Researcher: The target is a cyanobacterial regulator of the slr1659 superfamily, possibly a single domain of it: MKSDIVGEDYRILYDEQGNTVAFYGELSLSGSKDYEPIKQLLEEATSEELEQFTLDLKELYFLNSSGISMLSKFVIGMRKSDTQLIVIGSEEIPWQKKSLSNLQKFLPSLQLVMEASEETS

The starting design is a 75-residue minibinder: HEEEERERERREELEELMQDFTSFHLEQDGERFERYAERNGDLDEDEIEREGNKLIDRFRRETEELIRELEEAMQ

The predicted pose of the binder on its target:
């Protein structure tokens, strides 16, 4: 059974075969309690020892302060695991350019991949 | 002594990192609240101040929780 989470302005899709959770849209929930189902999805997706897991954020255009707190807690929790965490972000999304490199300080083994738009020819 | 001093220095570094890391998102929360207030009519000044204080209080609690979780993970 897929464990996708869909809200009015956002989607979070779990690709079990690819060991990837992808976030889309705008996440601005009221507090950490509202984010708990999302954190649980991430924890369930990584509950077995995986060689690697991908968190794809390149289409998550907004994340509020409670959201970054939830994400940071997940990243910190990955310190207990041997799983390689890969985070994919976008240089064109301001909160990601500002904040995602800091996740590497919480988990030194984290691999951050920042994608940039190429100019249109 | 050396281990205790290194732990204190690490905690101070983490606190500075966390403050810098989260201040951007608090500004974003404030800007979205201001746009919400514009869309939903005339919130009075007391309500705006109260909602702003809620954002700040939540941000501080969540930051403190994050610091604690990071410290536990680093033991």
């Amino acid at each position: 059974m897929k464990s996708d989470i869909v809200g009015e302005d956002y989607r979070i899709l779990y690709d079990e075969q690819g060991n990837t959770v992808a976030f889309y849209g705008e996440l601005s929930l009221s507090g950490s309690k509202d984010y708990e189902p999302i954190k649980q999805l991430l924890e369930e997706a990584t509950s077995e020892e995986l060689e690697q897991f991908t968190l794809d954020l390149k289409e998550l255009y907004f994340l509020n302060s409670s959201g970054i707190s939830m994400l940071s807690k997940f990243v910190i929790g990955m310190r207990k695991s041997d799983t390689q965490l890969i985070v994919i972000g976008s240089e064109e999304i301001p909160w990601q350019k500002k904040s995602l490199s800091n996740l590497q300080k919480f988990l030194p083994s984290l691999q951050l991949v920042m994608e940039a738009s190429e100019e249109t020819s | 002594h050396e281990e205790e001093e290194r732990e204190r220095e690490r905690r101070e570094e983490l606190e500075e990192l966390m403050q810098d890391f989260t201040s951007f998102h608090l500004e974003q929360d404030g800007e979205r609240f201001e746009r919400y207030a514009e869309r939903n009519g005339d919130l009075d000044e007391d309500e705006i101040e109260r909602e702003g204080n809620k954002l700040i209080d939540r941000f501080r609690r969540e930051t403190e929780e994050l610091i604690r979780e990071l410290e536990e993970a680093m033991q």

How does it sit?

Modeller: Two binder helices meet the target. The first reaches the target's Phe62 loop and the helical face bearing Trp95 and Phe106. The second lies along the target's Ser66, Lys73 and Ile76. All structures and changes in binding here are a computational model's predictions, not measurements.

Researcher: Take Phe24Leu + Arg32Asn + Glu62Val. Phe24 rests against the target's Trp95 and Lys98, Arg32 forms a salt bridge with its Glu26, and Glu62 hydrogen-bonds to its Ser66.

Modeller: That design ranks far worse and cannot be placed reliably. An aromatic ring and two charged groups disappear together, so no single mutation can be blamed.

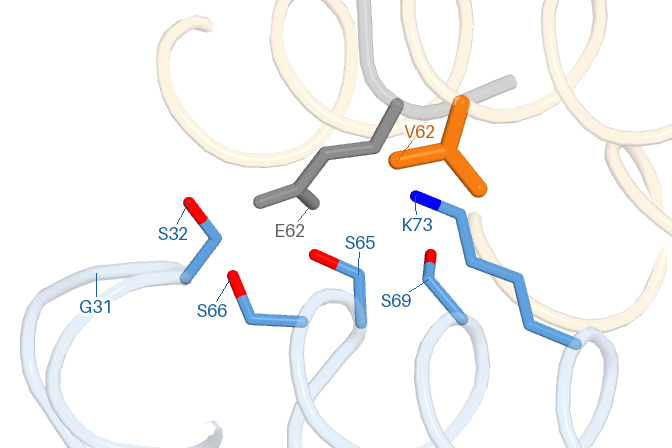
Glu62Val near the target's Ser66, with the old side chain gray, the new one orange and target residues blue. Throughout, dashed lines are the polar contacts of just the one model drawn; the discussion ignores those that don't recur across predictions.

Researcher: What about Arg32His + Leu66His? Arg32 also touches the target's Phe62, and Leu66 contacts its Ser72, Lys73 and Ile76.

Modeller: A predicted loss, with an uncertain binding position. Histidine probably replaces neither arginine's charge and reach nor leucine's nonpolar surface.

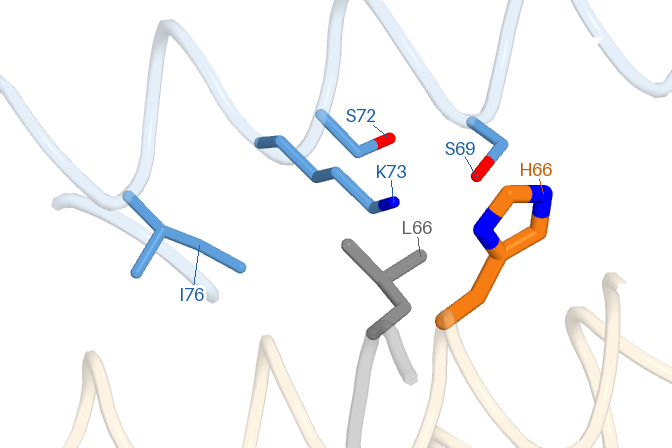
Leu66His, overlaid on the earlier pose, near the target's Ser72, Lys73 and Ile76.

Researcher: And Leu17Val + Leu70Tyr? Both leucines touch the target's Phe106, with Leu17 also reaching Lys105 and Leu70 reaching Ile76.

Modeller: The pair is predicted to impair binding. One side chain shrinks and the other grows around the same target ring, but no dependable structure shows what goes amiss.

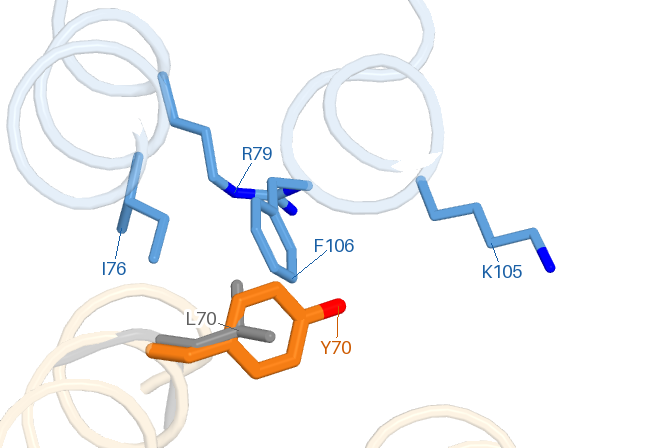
Leu70Tyr near the target's Ile76 and Phe106.

Researcher: Consider Arg32Ile + Glu62Gln + Leu66Asn, where the original residues contact the target's Glu26, Ser66 and Ile76, respectively.

Modeller: It is predicted to bind far more weakly, and its placement is unclear. Losing the salt bridge and putting a polar amide beside the target's Ile76 could both contribute.

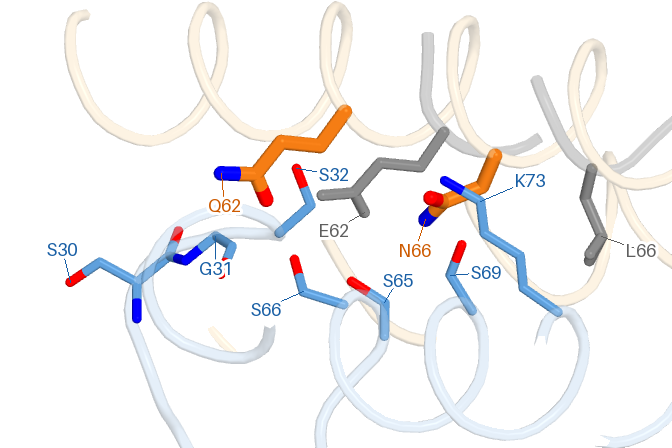
Leu66Asn + Glu62Gln, overlaid on the earlier pose, near the target's Ser66, Ser69 and Lys73.

Researcher: How about Leu17Val + Phe24Ile + Glu69Asp? Leu17 meets the target's Lys105 and Phe106, Phe24 its Trp95 and Lys98, and Glu69 its Lys73.

Modeller: This is a large predicted gain, and it becomes the baseline. Val17 touches the target's Asn102 and Phe106, Ile24 keeps its predecessor's partners, and Asp69 forms a salt bridge with Lys73. The binder's Asp20 also gains a hydrogen bond to the target's Asn102. Smaller side chains may let the helices settle closer, though the credit cannot be divided.

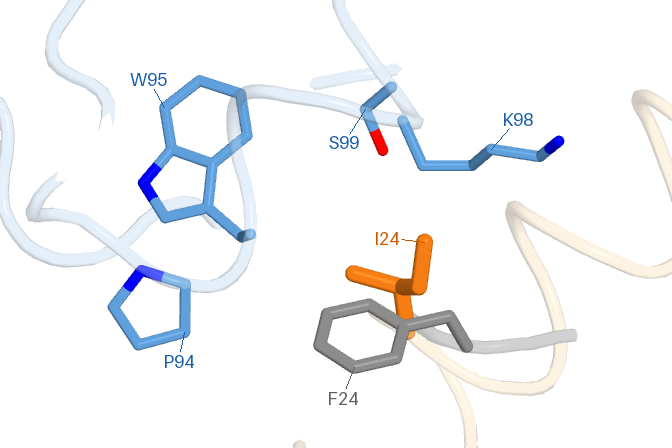
Phe24Ile beside the target's Trp95 and Lys98.

Researcher: From there, Phe21Ala + Asp29Phe + Glu65Met? Phe21 sits among the target's Ile68, Ser99, Asn102 and Phe106. Asp29 hydrogen-bonds to its Ser65, and Glu65 grazes its Lys73.

Modeller: The design ranks far worse, with no trustworthy arrangement. Alanine probably leaves a gap, and phenylalanine cannot reproduce aspartate's hydrogen bonds.

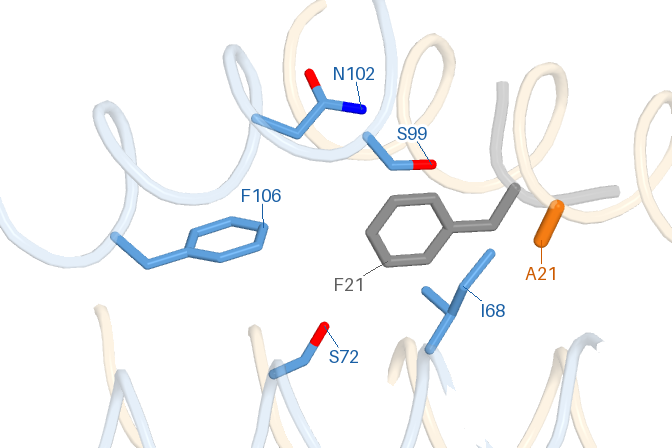
Phe21Ala among the target's Ile68, Ser99, Asn102 and Phe106.

Researcher: What of Asp29Gly + Glu65Ala? Asp29 holds both backbone and side chain of the target's Ser65, while Glu65 only brushes its Lys73.

Modeller: The predicted loss is large, and the position is unresolved. Asp29 is the likelier cause, since glycine removes its carboxylate and tends to loosen helices, but the pair doesn't isolate it.

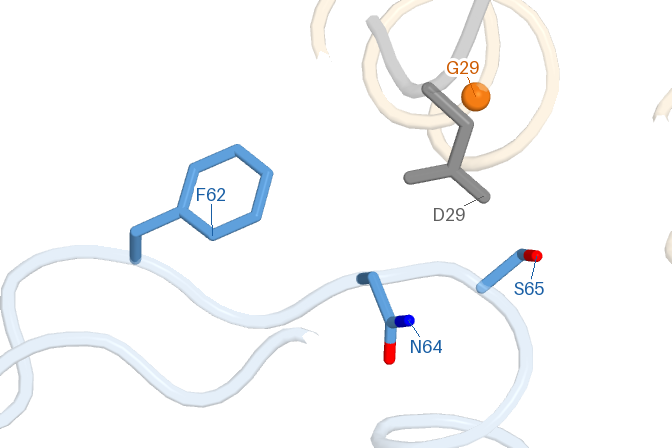
Asp29Gly, overlaid on the earlier pose, near the target's Phe62, Asn64 and Ser65.

Researcher: Take Phe21Asn + Leu26Ile + Leu66Phe. Phe21 lies between the target's Ile68 and Phe106, Leu26 touches its Ser65, and Leu66 spans its Ser72, Lys73, Ile76 and Phe106.

Modeller: It is predicted to bind far worse. Asn21 hydrogen-bonds to the target's Ser99 and Asn102 but leaves Ile68 and Phe106. Ile26 keeps its contact, Phe66 loses the target's Lys73, and Ile24 loses Trp95. The new hydrogen bonds apparently don't repay the lost packing.

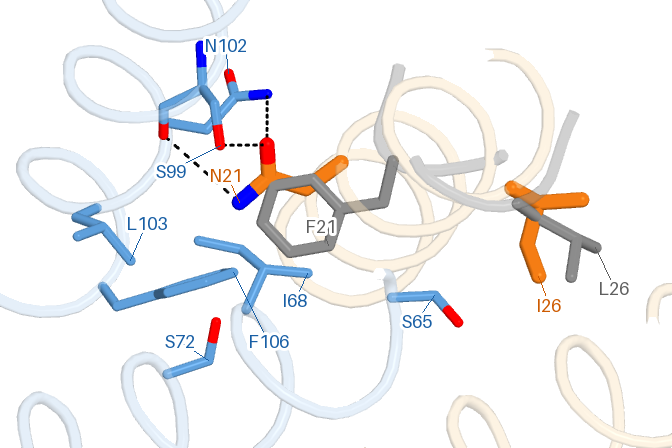
Phe21Asn + Leu26Ile near the target's Ser65, Ile68, Ser99, Asn102 and Phe106.

Researcher: And Ile24Leu alone? Ile24 lies against the target's Trp95 and Lys98.

Modeller: That ranks far worse. Leu24 keeps the target's Lys98 but loses Trp95. Leucine is the same size but branches farther from the backbone, so shape seems to decide whether it meets the tryptophan.

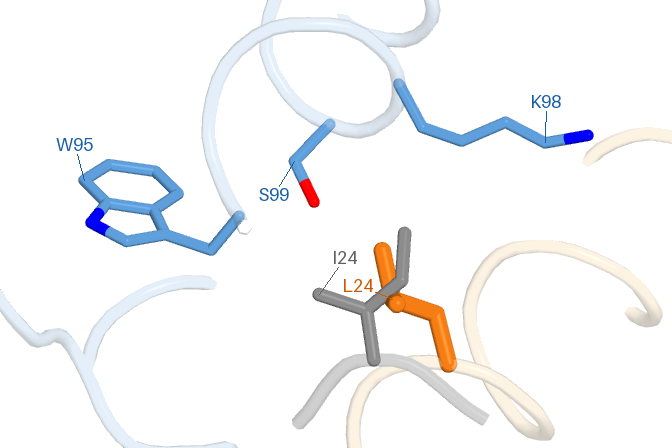
Ile24Leu beside the target's Trp95, Lys98 and Ser99.

Researcher: What about Arg32Leu? Arg32 pairs with the target's Glu26 and leans on its Phe62.

Modeller: Binding is predicted to be weaker. Leu32 still touches the target's Phe62 but cannot pair with Glu26. That probably explains the loss, despite a new salt bridge from the binder's Glu16 to the target's Lys105.

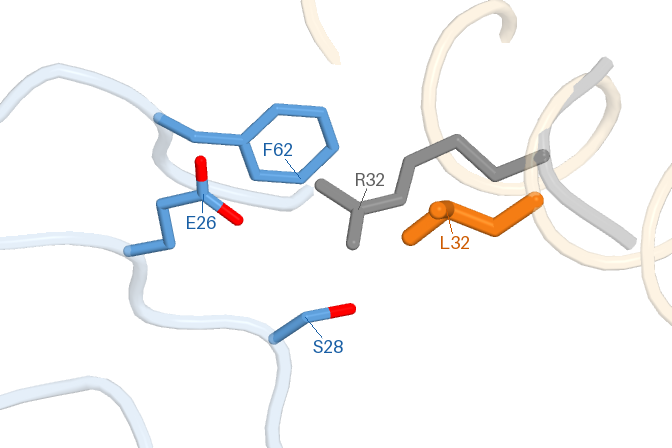
Arg32Leu near the target's Glu26 and Phe62.

Researcher: And Arg58Tyr? Arg58 hydrogen-bonds to the target's Ser66 and the backbone of its Ser30.

Modeller: A large predicted loss, without a reliable placement. Arginine's flexible chain and branched, hydrogen-donating tip can join both sites, which a rigid tyrosine probably cannot.

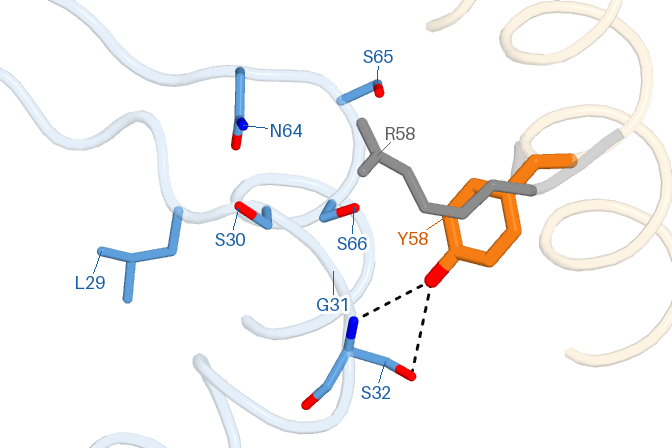
Arg58Tyr near the target's Ser30 and Ser66.

Researcher: Consider Phe21Thr + His25Leu + Arg32Tyr. Phe21 contacts the target's Ile68 and Phe106, His25 hydrogen-bonds to its Ser99 and Leu63 backbone, and Arg32 pairs with its Glu26.

Modeller: It ranks about the same, so the baseline stays. Thr21 hydrogen-bonds to the target's Asn102 and touches Phe106, Leu25 meets Ser65 and Ile68, and Tyr32 skims Ser28 and Phe62. The binder's Asp20 switches to a salt bridge with the target's Lys105, and Ile24 reaches Ile68. This rearrangement may compensate, though the contacts don't fully explain the tie.

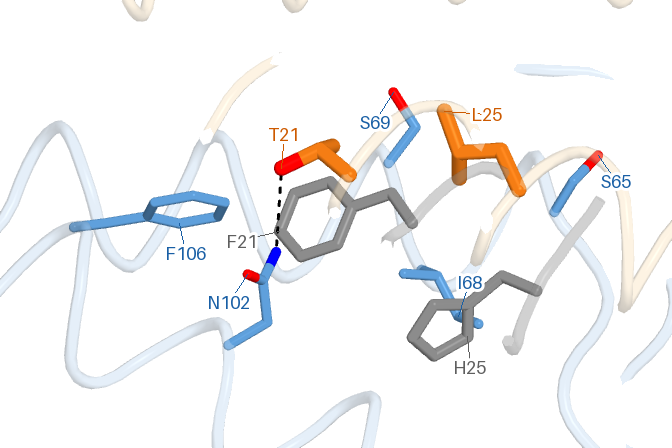
His25Leu + Phe21Thr near the target's Ile68, Asn102 and Phe106, with the old binder overlaid on the new pose.

Researcher: What does Leu70Tyr do alone on this baseline? Leu70 touches the target's Ile76 and Phe106.

Modeller: It is predicted to improve binding and is carried forward. Tyr70 keeps both partners, perhaps covering them more fully with its ring. The earlier design with Val17 and Tyr70 ranked worse than the start but lacked Ile24 and Asp69, so the surrounding sequence appears to matter.

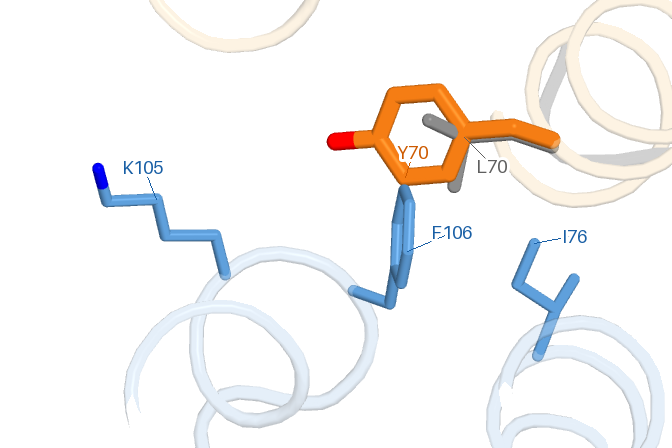
Leu70Tyr beside the target's Ile76, Lys105 and Phe106.

Researcher: And Phe21Ile? Phe21 touches the target's Ile68, Ser99, Asn102 and Phe106.

Modeller: That is predicted to bind far more weakly. Ile21 loses the target's Ser99, while the binder's Asp20 and Arg58 lose hydrogen bonds to Asn102 and Ser66. The ring seems to suit this arrangement. Threonine was tolerated, but only alongside other mutations and rearranged contacts.

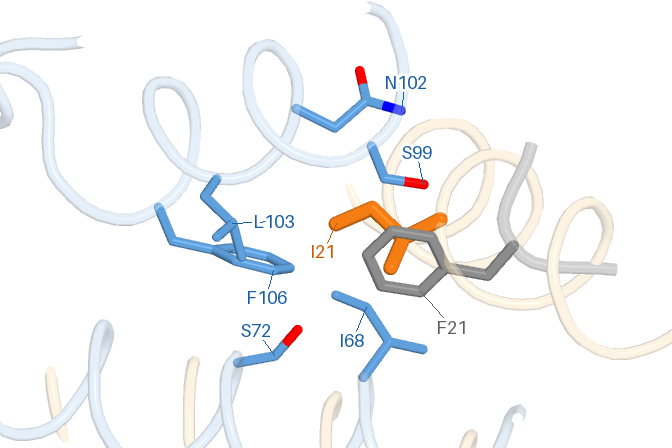
Phe21Ile among the target's Ile68, Ser99, Asn102 and Phe106.

Researcher: How about Glu16Arg? Glu16 makes glancing contact with the target's Lys105.

Modeller: Predicted binding is essentially unchanged, and the mutation isn't kept. Arg16 has no lasting target contact, so this position is probably too peripheral for its charge to matter.

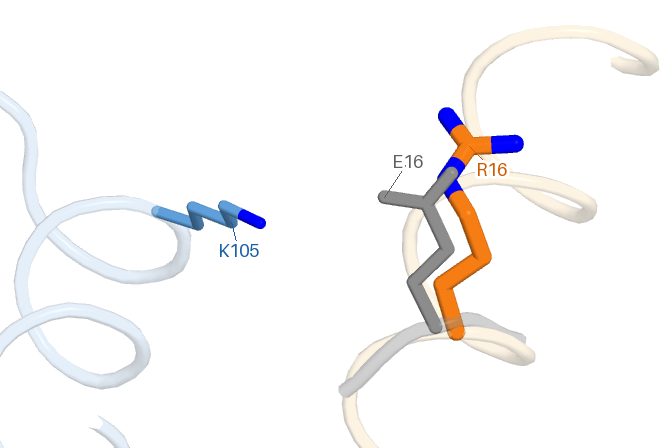
Glu16Arg near the target's Lys105.

Researcher: Take Glu2Pro + Met74Val. Glu2 has no persistent target contact, and Met74 just brushes the target's Arg79.

Modeller: The pair ranks better and becomes the baseline. Pro2 remains out of contact, Val74 still only brushes the target's Arg79, and His25 regains a contact with its Asn64. Proline can suit the start of a helix, but the contacts offer little explanation.

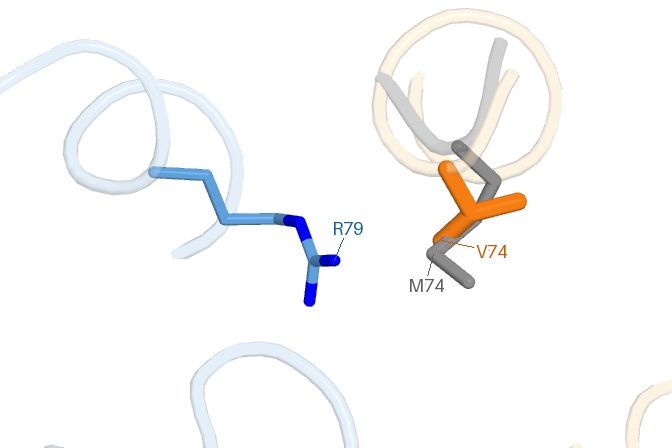
Met74Val near the target's Arg79.

Researcher: And Glu45Pro? Glu45, in the binder's second helix, doesn't engage the target.

Modeller: There is no appreciable predicted change, so Glu45 stays. Pro45 doesn't engage it either, and any local effect apparently spares the interface.

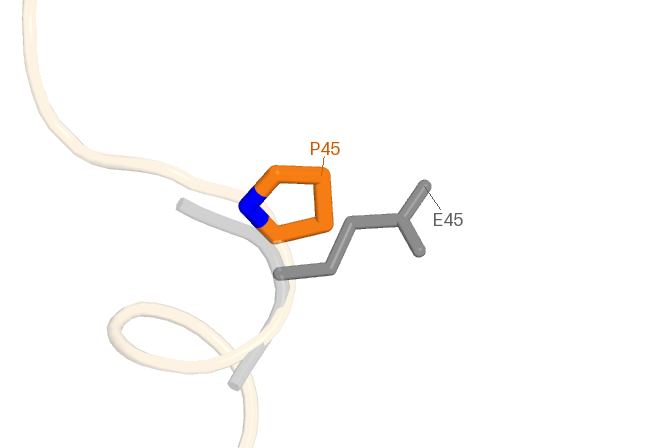
Glu45Pro, with no target residue close enough to show.

Researcher: What about Phe33Leu + Glu62Gln + Thr63Asn? Only Glu62 steadily touches the target, hydrogen-bonding to its Ser66.

Modeller: It ranks level with the baseline and isn't adopted. Gln62 keeps that bond and adds contact with the target's Ser69, while Leu33 and Asn63 stay clear. Hydrogen bonding seems to matter more than charge here.

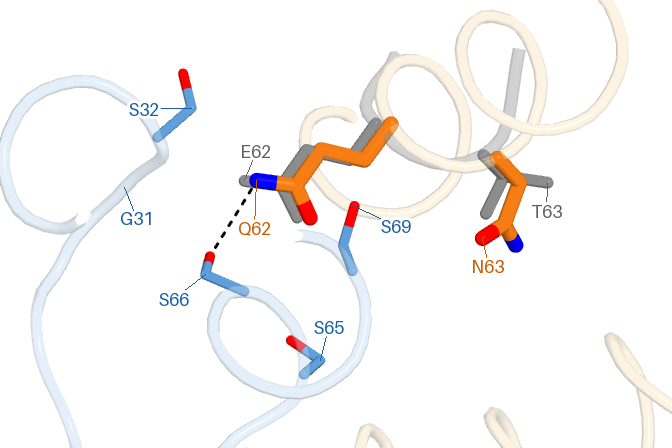
Glu62Gln + Thr63Asn near the target's Ser66 and Ser69.

Researcher: And Val17Lys + Leu26Val? Val17 sits against the target's Asn102 and Phe106, and Leu26 grazes its Ser65.

Modeller: The predicted loss is large. Lys17 has no stable target contact, while Val26 still grazes Ser65. The binder's Glu13, Leu14 and Asp20 also lose packing. Lysine is the likelier cause, being a poor match for the target's nonpolar Phe106 and positive Lys105, though it isn't isolated.

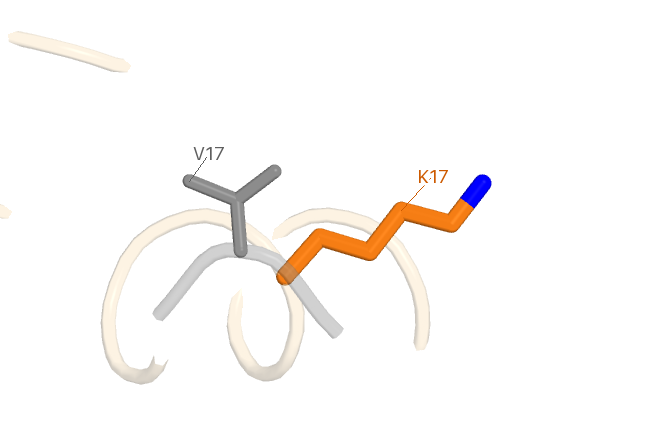
Val17Lys, with the old binder overlaid on the new pose and no target residue close enough to show.

Researcher: Which design is best overall?

Modeller: The one carrying Glu2Pro + Leu17Val + Phe24Ile + Glu69Asp + Leu70Tyr + Met74Val. It ranks far better than the start and has a confidently predicted interface: HPEEERERERREELEEVMQDFTSIHLEQDGERFERYAERNGDLDEDEIEREGNKLIDRFRRETEELIRDYEEAVQ

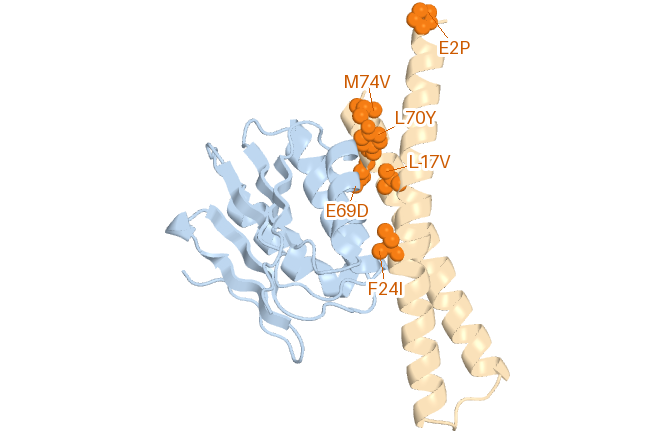
The final complex, with the target pale blue, the binder pale orange and side chains that differ from the start as orange spheres.

Researcher: So what does this target want from a binder?

Modeller: The predictions favor closely fitted nonpolar side chains. The binder's Val17, Phe21, Leu66 and Tyr70 surround the target's Phe106, and Ile24 meets its Trp95.

Around these, they favor well-placed polar groups. The binder's Asp20 hydrogen-bonds to the target's Asn102, Asp29 to Ser65, and Arg58 to Ser30 and Ser66, which also accepts glutamate or glutamine at binder position 62. The binder's Arg32 pairs with the target's Glu26, and Asp69 with Lys73. His25 adds hydrogen bonds, though it proved replaceable in one combination.

They disfavor the single swaps to isoleucine at binder position 21, leucine at 24 or 32, and tyrosine at 58. Less certainly, since these came in combinations, avoid lysine at 17, polar residues at 66 and removing Asp29. Positions 16 and 45 look tolerant, and any mutation needs judging in the sequence that will carry it.